Tuning an antibody against a DUF3293 protein

The surface this antibody covers is built around a helix and the loop that follows it, with a second helix alongside. It belongs to a DUF3293 domain-containing protein from Burkholderiales. The structures here are computed, and so are the outcomes: no affinity has been measured.

Target sequence: MNVLPPALLRAYEETEYHVGGDTPLVLRIGQHSAALKALHQRYAVACSAVLTAANPHSQLHDPASNALRQRGLAHDIAALGLPCVDARGQHPANGWPAEASFWVPGIDIQMARQLGMRWEQNAFVFCGADAVARLVLPGCGKPGSKA

Starting antibody variable domains: VH: QVQLVQSGAEVKKPGSSVKVSCKASGYTFTLFSMHWVRQAPGQGLEWIGYIYPSVGIIEYNQKFKDKATITADESTNTAYMELSSLRSEDTAVYYCARNERFRLYWGQGTLVTVSS VL: DIQMTQSPSTLSASVGDRVTITCSASSSVFLLHWYQQKPGKAPKLLIYTASNLQSGVPARFSGSGSGTEFTLTISSLQPDDFATYYCHQVNSSLWTFGQGTKVEVK

A model of the two together, with the target as the first chain:
């Protein structure tokens, strides 16, 4: 079972997840989003995730390295045949650079976990049918583990 | 229902160019990637590249990066692939394709014949 | 870049035969799919993510494998199964198709 340092976990929990596209919204961990529920209904999906390949292991990388990683993640999402919307993670206060991400409607939690592990991420955001954004730690590998 | 309708067959001379279109309907065009694949006579399938409009990404197979140019017109839900400096070995059926999860949707194919 | 090699390139078989087609990758594959193609038609998905049977595909088709080695099996070949079969891999770098396996009547 992976355990993140408490300060890092808090930073993830405080981060705002901005979903772009033609209907922009902001997700906050642990909070219901009516806007997200409407988007799930609009796209006829029951769940979604915010994923990134940037800054593996929560360690800053240069922008060119992160751009290559993000292109690779987009390629994986394309191979899955899933829709993909630009997103970003932005902590409101701690000075960490905004982190390019993708909002992926229709991805199930097991595939999202596989992508998180593949791209060496400490955490990703999963949104289930209740439209509540939750952190998921991909390395916490018990079958049936959930946000 | 998803439909991908491609432009008609083309006969071209060596050294010229061709632009193949793929008009999409039945889904939200910009949210999904659109791929181009070719099949030369009696040969296997070759992936050329894709465009992912919502995230602004275009990727090419290295073999085709100086041969093909992939674009999209979001106002008409149409993807394009232009082939330049045509040679006889570029004779093939060119497909646009996209998947939705694990369902693959192909255009009907566009035969491009390069001959003198 | 990942290289995909299918084996065999051509296979002669009779109705009722068990047919096995392999696909080898030069490095680990993220997703692997199997397609069937008949002349003049676009490819049709049979197996997705190595082992999952696509809806509407007969149960005689199965897939197995992981990492770099993958297998498509037809347990009892039927007349409708004479076709060319392709593996299709995705990795962060490129989509790659195998070169195809043509299954012909003996």
């Amino acid at each position: 079972m992976n355990v993140l340092p408490p300060a890092l976990l808090r930073a993830y929990e405080e981060t705002e997840y901005h979903v772009g596209g033609d209907t922009p919204l902001v997700l906050r961990i642990g909070q219901h989003s009516a806007a997200l529920k409407a988007l799930h209904q609009r796209y006829a999906v029951a769940c979604s995730a915010v994923l990134t390949a940037a800054n593996p292991h929560s360690q800053l990388h240069d922008p060119a390295s992160n751009a290559l990683r993000q292109r690779g993640l987009a390629h994986d999402i394309a191979a899955l045949g899933l829709p993909c919307v630009d997103a970003r993670g932005q902590h409101p206060a701690n000075g960490w650079p905004a982190e390019a991400s993708f909002w992926v409607p229709g991805i199930d939690i097991q595939m999202a976990r596989q992508l998180g592990m593949r791209w060496e991420q400490n955490a990703f955001v999963f949104c289930g049918a209740d439209a509540v954004a939750r952190l998921v730690l991909p390395g916490c590998g018990k079958p049936g583990s959930k946000a | 229902q998803v439909q991908l309708v491609q432009s008609g067959a083309e006969v071209k001379k060596p050294g010229s160019s061709v632009k193949v279109s793929c008009k999409a309907s039945g889904y939200t065009f910009t949210l999904f990637s659109m791929h181009w694949v070719r099949q030369a006579p009696g040969q296997g399938l070759e992936w050329i590249g894709y465009i992912y409009p919502s995230v602004g990404i275009i990727e090419y197979n290295q073999k085709f990066k100086d041969k093909a140019t992939i674009t999209a017109d979001e106002s008409t839900n149409t993807a394009y692939m232009e082939l330049s400096s045509l040679r006889s070995e570029d004779t093939a059926v060119y497909y646009c394709a996209r998947n939705e999860r694990f369902r693959l949707y192909w255009g009907q194919g566009t035969l491009v014949t390069v001959s003198s | 870049d990942i290289q995909m090699t299918q084996s065999p390139s051509t296979l002669s078989a009779s109705v009722g035969d068990r047919v096995t087609i392999t696909c080898s990758a030069s490095s680990s594959v993220f997703l692997l799919h199997w397609y069937q193609q008949k002349p003049g038609k676009a490819p049709k998905l049979l197996i997705y993510t190595a082992s999952n049977l696509q809806s509407g595909v007969p149960a005689r088709f199965s897939g197995s494998g992981s990492g770099t080695e993958f297998t498509l099996t037809i347990s009892s070949l039927q007349p409708d199964d004479f076709a060319t079969y392709y593996c299709h891999q995705v990795n962060s770098s490129l989509w790659t198709f195998g070169q195809g396996t043509k299954v012909e009547v003996k």

Numbering runs sequentially along each chain, without an antibody numbering scheme. The heavy chain meets the target's helix from Arg71 to Leu80 and its loop from Gly81 to Cys84. The light chain bridges that helix and the one carrying Met111, Leu115 and Arg118. Each candidate mutates the baseline, the best design so far.

The heavy-chain N99H variant, in CDR-H3, is predicted to bind less tightly than the baseline. Asparagine hydrogen-bonds to the target's Ala79 backbone and rests against Gly81. Histidine keeps both contacts and adds a bond to the Ala78 backbone, so the contacts don't explain the drop.

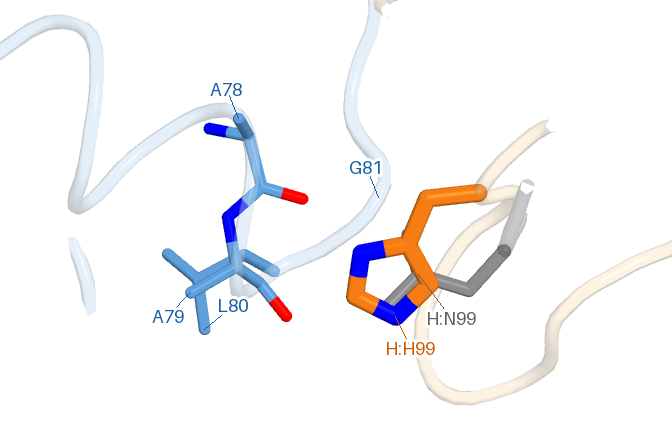
Heavy-chain N99H beside target Ala78 to Gly81, with the old side chain gray, the new one orange and target residues blue. The close-ups each come from a single predicted structure, whose polar contacts are dashed; some don't hold up in repeat predictions, and the text doesn't count them.

After heavy-chain F102Y and light-chain S92N and S93G, the antibody is predicted to hold the target more tightly. In CDR-H3, phenylalanine had no lasting contact, whereas tyrosine packs against target Leu80 and Met111 and makes a backbone hydrogen bond with Leu80. In CDR-L3, position 92 trades target Gly72 and Trp119 for a brush with His75 and Arg118, while position 93 still grazes His75. Heavy-chain Tyr50 also gains a hydrogen bond to that histidine. The credit can't be divided, and all three mutations enter the baseline.

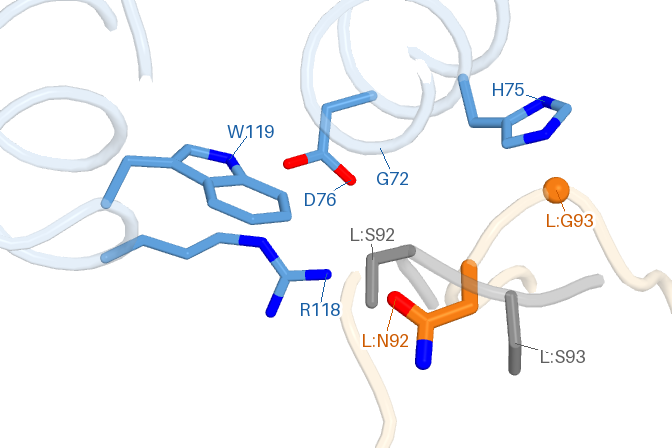
Light-chain S92N and S93G near target Gly72, His75, Arg118 and Trp119.

The candidate with heavy-chain S33E and Y102F is expected to lose much of its affinity, and has no reliable bound structure. Ser33, in CDR-H1, only skimmed the target's Ala78. Glutamate may put an unpaired charge beside that nonpolar residue, but the simultaneous reversal at 102, against target Leu80 and Met111, leaves the cause open.

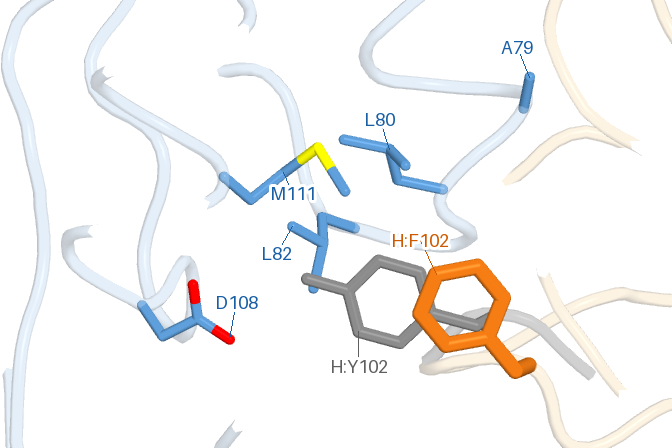
Heavy-chain Y102F near target Leu80 and Met111.

The heavy-chain R101G variant is predicted to bind far less tightly, with its placement uncertain. This CDR-H3 arginine lies against the target's Leu82 and hydrogen-bonds to Gly81, backbone to backbone. Glycine could make that bond in principle, but it removes the packing and probably lets the loop move too freely.

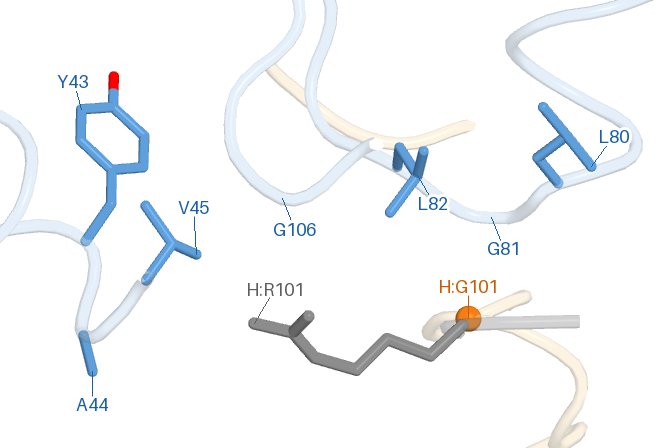
Heavy-chain R101G near target Leu80, Gly81 and Leu82.

With heavy-chain S54R and light-chain F30L, the modelled grip is much looser and no dependable complex emerges. The CDR-L1 phenylalanine spans both target helices, touching Asp76, Ala79, Leu80, Met111, Leu115 and Arg118. Leucine may cover too little of that patch, or arginine may crowd target Cys84, which the CDR-H2 serine just reached.

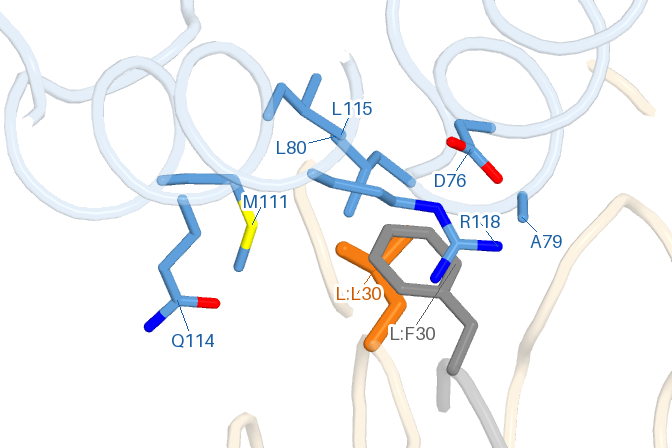
Light-chain F30L among target Asp76, Leu80, Met111, Leu115 and Arg118.

Heavy-chain Y52H with light-chain N91E is expected to lower affinity. In CDR-H2, tyrosine packs against the target's Ala78 and Cys84 and hydrogen-bonds to the Leu82 backbone. The shorter histidine hardly reaches Ala78 and Leu82. Meanwhile, light-chain position 91 turns a hydrogen bond with target Arg118 into a salt bridge, which seems not to repay the lost fit.

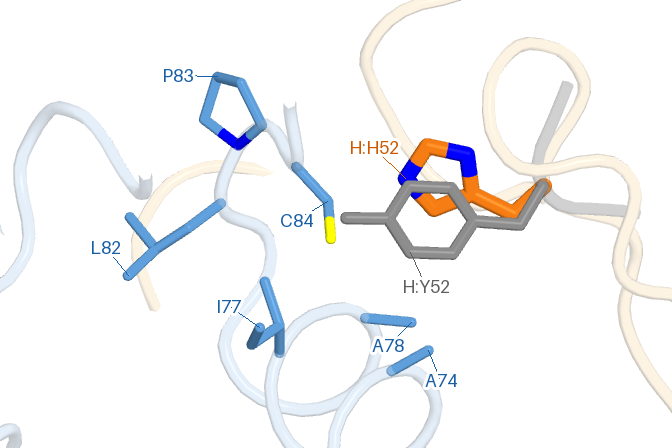
Heavy-chain Y52H near target Ala78, Leu82 and Cys84.

The light-chain V90A variant is predicted to bind far more weakly and cannot be placed with confidence. The CDR-L3 valine sits against the target's Ala79. Because that alanine offers only a methyl group, the antibody probably has to supply the bulk that closes the gap.

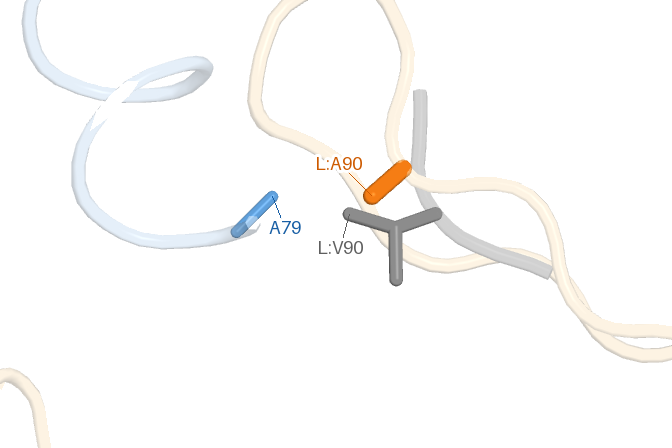
Light-chain V90A opposite target Ala79.

After heavy-chain L31I and Y52E plus light-chain F30L, the computed hold is far looser, again without a trustworthy structure. Each alters an existing contact: heavy-chain Leu31 with target Tyr43 and Pro83, Tyr52 with the helix and loop, and light-chain Phe30 with both helices. Losing two aromatic rings is a plausible cause, though no mutation is isolated.

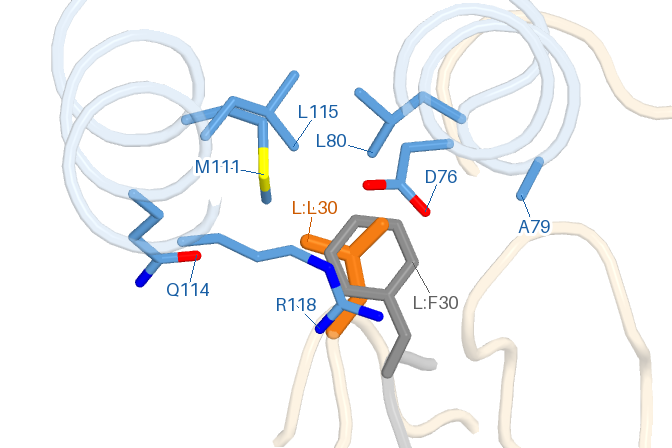
Light-chain F30L near target Asp76, Leu80, Leu115 and Arg118.

The variant with heavy-chain V55M and light-chain L94Q is expected to gain affinity. At this CDR-H2 position, valine touches the target's Cys84, while the longer, flexible methionine also reaches its Phe102, on a strand. Light-chain position 94 has no steady contact either way. The extra nonpolar reach is the likelier explanation, though glutamine could help indirectly. Both join the baseline.

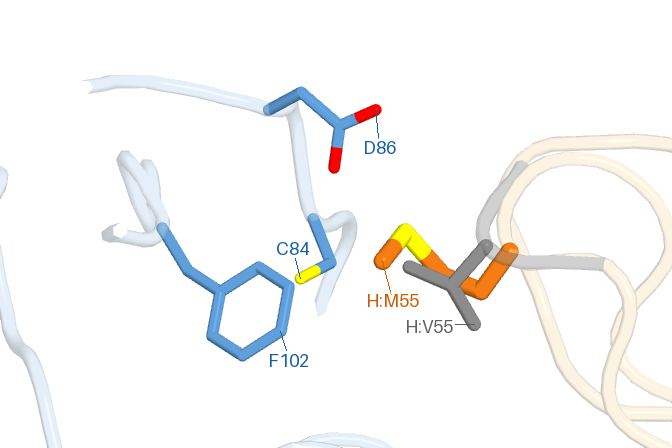
Heavy-chain V55M near target Cys84, Asp86 and Phe102.

Light-chain F30M with G93L is predicted to bind much less tightly, leaving no convincing arrangement on the target. Methionine lacks the flat ring that lay across the target's Leu80, Met111 and Leu115. Leucine also adds bulk where glycine skimmed target His75, and could distort CDR-L3. Either might be responsible.

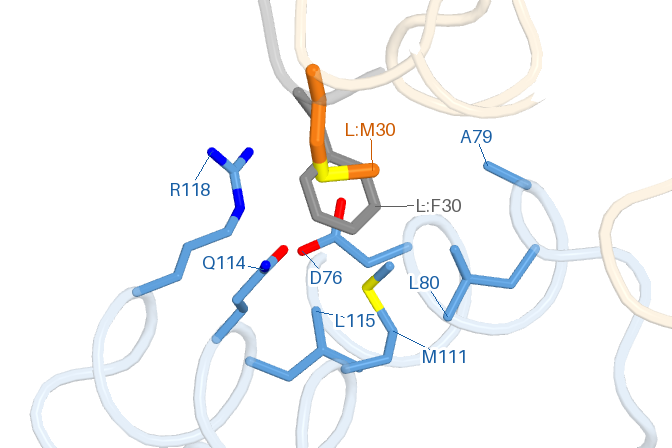
Light-chain F30M near target Leu80, Met111, Leu115 and Arg118.

After light-chain W95Y, the predicted hold tightens. The CDR-L3 tryptophan made no persistent contact, but tyrosine settles against the target's Ala79, and light-chain Phe30 regains contact with that alanine too. The smaller ring may fit better beside the helix. This mutation is carried forward.

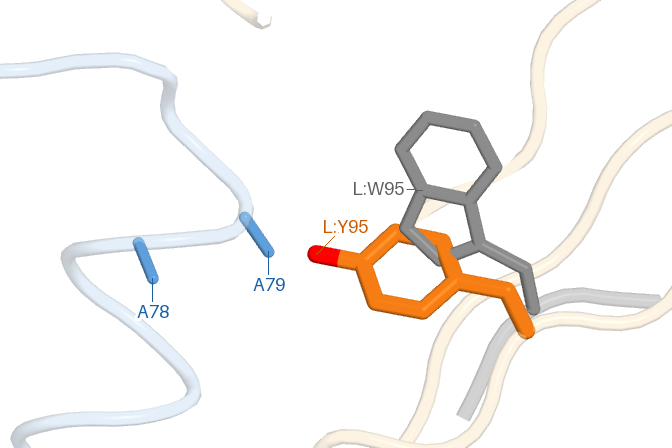
Light-chain W95Y beside target Ala78 and Ala79.

The light-chain V90I variant is expected to keep about the same affinity. Isoleucine meets the target's Ala79 just as valine does. Given the alanine result, this position seems to need a branched nonpolar side chain, with no reward for extra size. Valine stays.

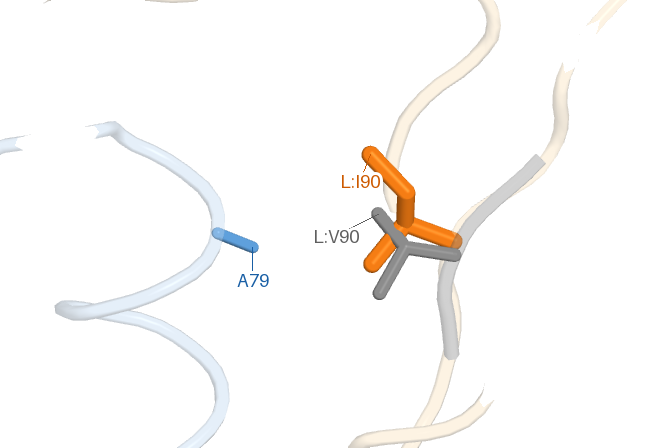
Light-chain V90I against target Ala79.

The candidate combining heavy-chain Y50F with light-chain V90S and G93L is predicted to bind far less tightly, and its structure is unreliable. Phenylalanine lacks the hydroxyl that linked this CDR-H2 tyrosine to the target's His75, and leucine may crowd the same histidine. Serine shrinks the side chain facing target Ala79, which might suffice to explain the loss, judging by V90A.

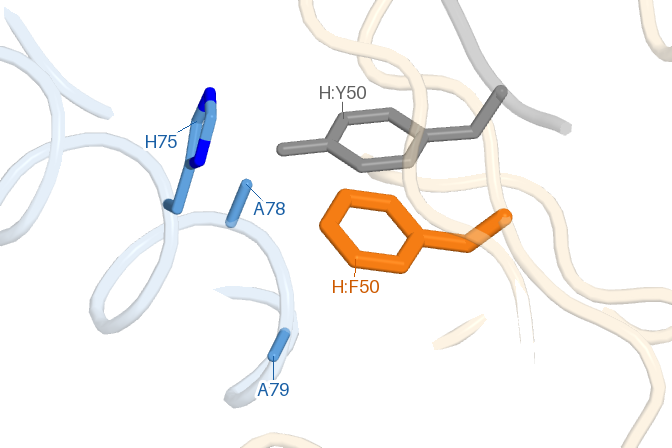
Heavy-chain Y50F near target His75, Ala78 and Ala79.

After heavy-chain F32S and I58M, the antibody is predicted to hold on about as tightly as before. Serine gives up the ring's packing against the target's Gly81 and Pro83, while position 58 shifts from grazing Arg71 to grazing His75. New contacts from heavy-chain Met55, Ile57 and Arg101 may compensate. Neither mutation is kept.

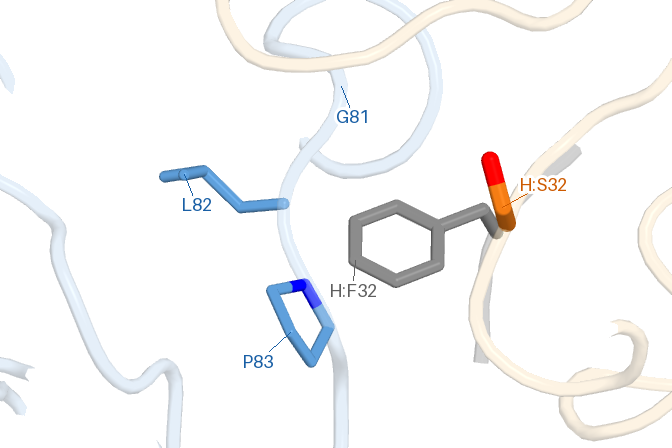
Heavy-chain F32S near target Gly81, Leu82 and Pro83.

The heavy-chain M55V, I58T and Y102F variant is expected to lose affinity. Valine still touches the target's Cys84 and Phe102 but misses Ala74, which methionine now reaches. Heavy-chain position 102 keeps its packing on target Leu80 but loses the backbone bond, and Thr58 gains a backbone bond to target Arg71. The result fits a preference for methionine and tyrosine without separating their effects.

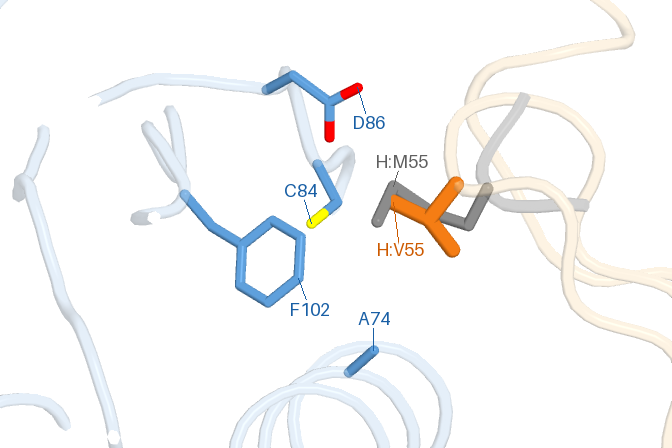
Heavy-chain M55V near target Ala74, Cys84 and Phe102.

The light-chain Y95F variant is predicted to bind less tightly. Both rings touch the target's Ala79, though light-chain Phe30 loses its contact there. Only a hydroxyl has been removed, and it had no identified bond to the target, so it may help by positioning the antibody's loops.

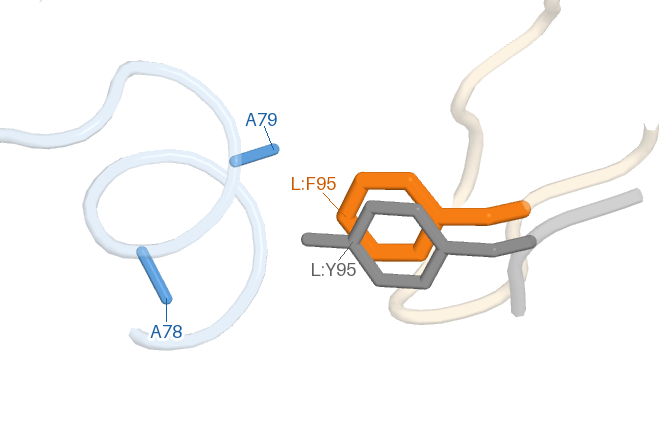
Light-chain Y95F beside target Ala78 and Ala79.

After heavy-chain F32T and S33T plus light-chain L31K, the predicted hold is far looser. Thr32 loses the target's Gly81 and Pro83, while Thr33 packs against Ala78. In CDR-L1, leucine covered target Ala79 and Leu80, but lysine makes no stable contact. Since losing the ring at 32 was tolerated earlier, a charge facing this nonpolar patch is the leading suspect.

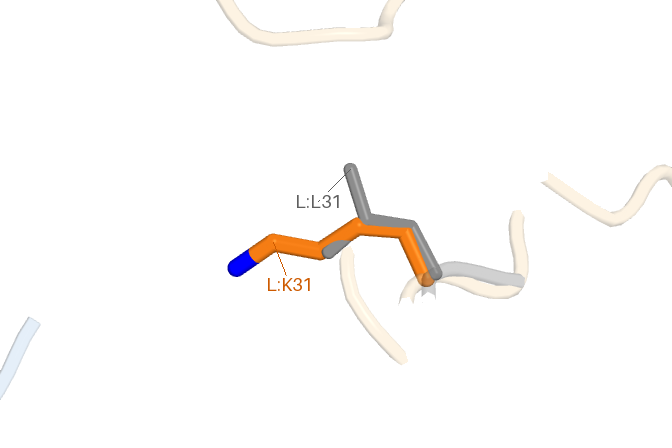
Light-chain L31K, with the old antibody overlaid on the new pose and no target residue near enough to draw.

The best design overall carries heavy-chain V55M and F102Y with light-chain S92N, S93G, L94Q and W95Y. It is predicted to bind far more tightly than the starting antibody, with a confidently modelled interface.

Final sequences: VH: QVQLVQSGAEVKKPGSSVKVSCKASGYTFTLFSMHWVRQAPGQGLEWIGYIYPSMGIIEYNQKFKDKATITADESTNTAYMELSSLRSEDTAVYYCARNERYRLYWGQGTLVTVSS VL: DIQMTQSPSTLSASVGDRVTITCSASSSVFLLHWYQQKPGKAPKLLIYTASNLQSGVPARFSGSGSGTEFTLTISSLQPDDFATYYCHQVNNGQYTFGQGTKVEVK

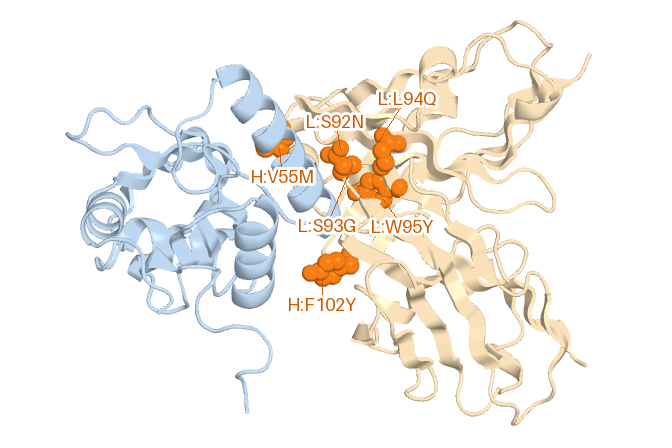
The final complex, with the target pale blue, the antibody pale orange and mutated side chains as orange spheres.

The predictions favor close nonpolar cover over the target's Ala79 and Leu80. On the light chain, that means valine or isoleucine at 90, tyrosine at 95 and probably Phe30 and Leu31, though those two only changed alongside other mutations. On the heavy chain, they favor Asn99 and Arg101 along the target's backbone around Gly81. Combined mutations also point to heavy-chain Tyr102 on Leu80, Tyr50 bonding to His75, Tyr52 bonding to the loop and Met55 reaching the target's Phe102.

The computed results argue against shrinking light-chain Val90 or putting glycine at heavy-chain 101, and more tentatively against new charges facing the target's Ala78 to Leu80. An added hydrogen bond or salt bridge does not by itself bring a predicted gain on this surface, where fit appears to matter more.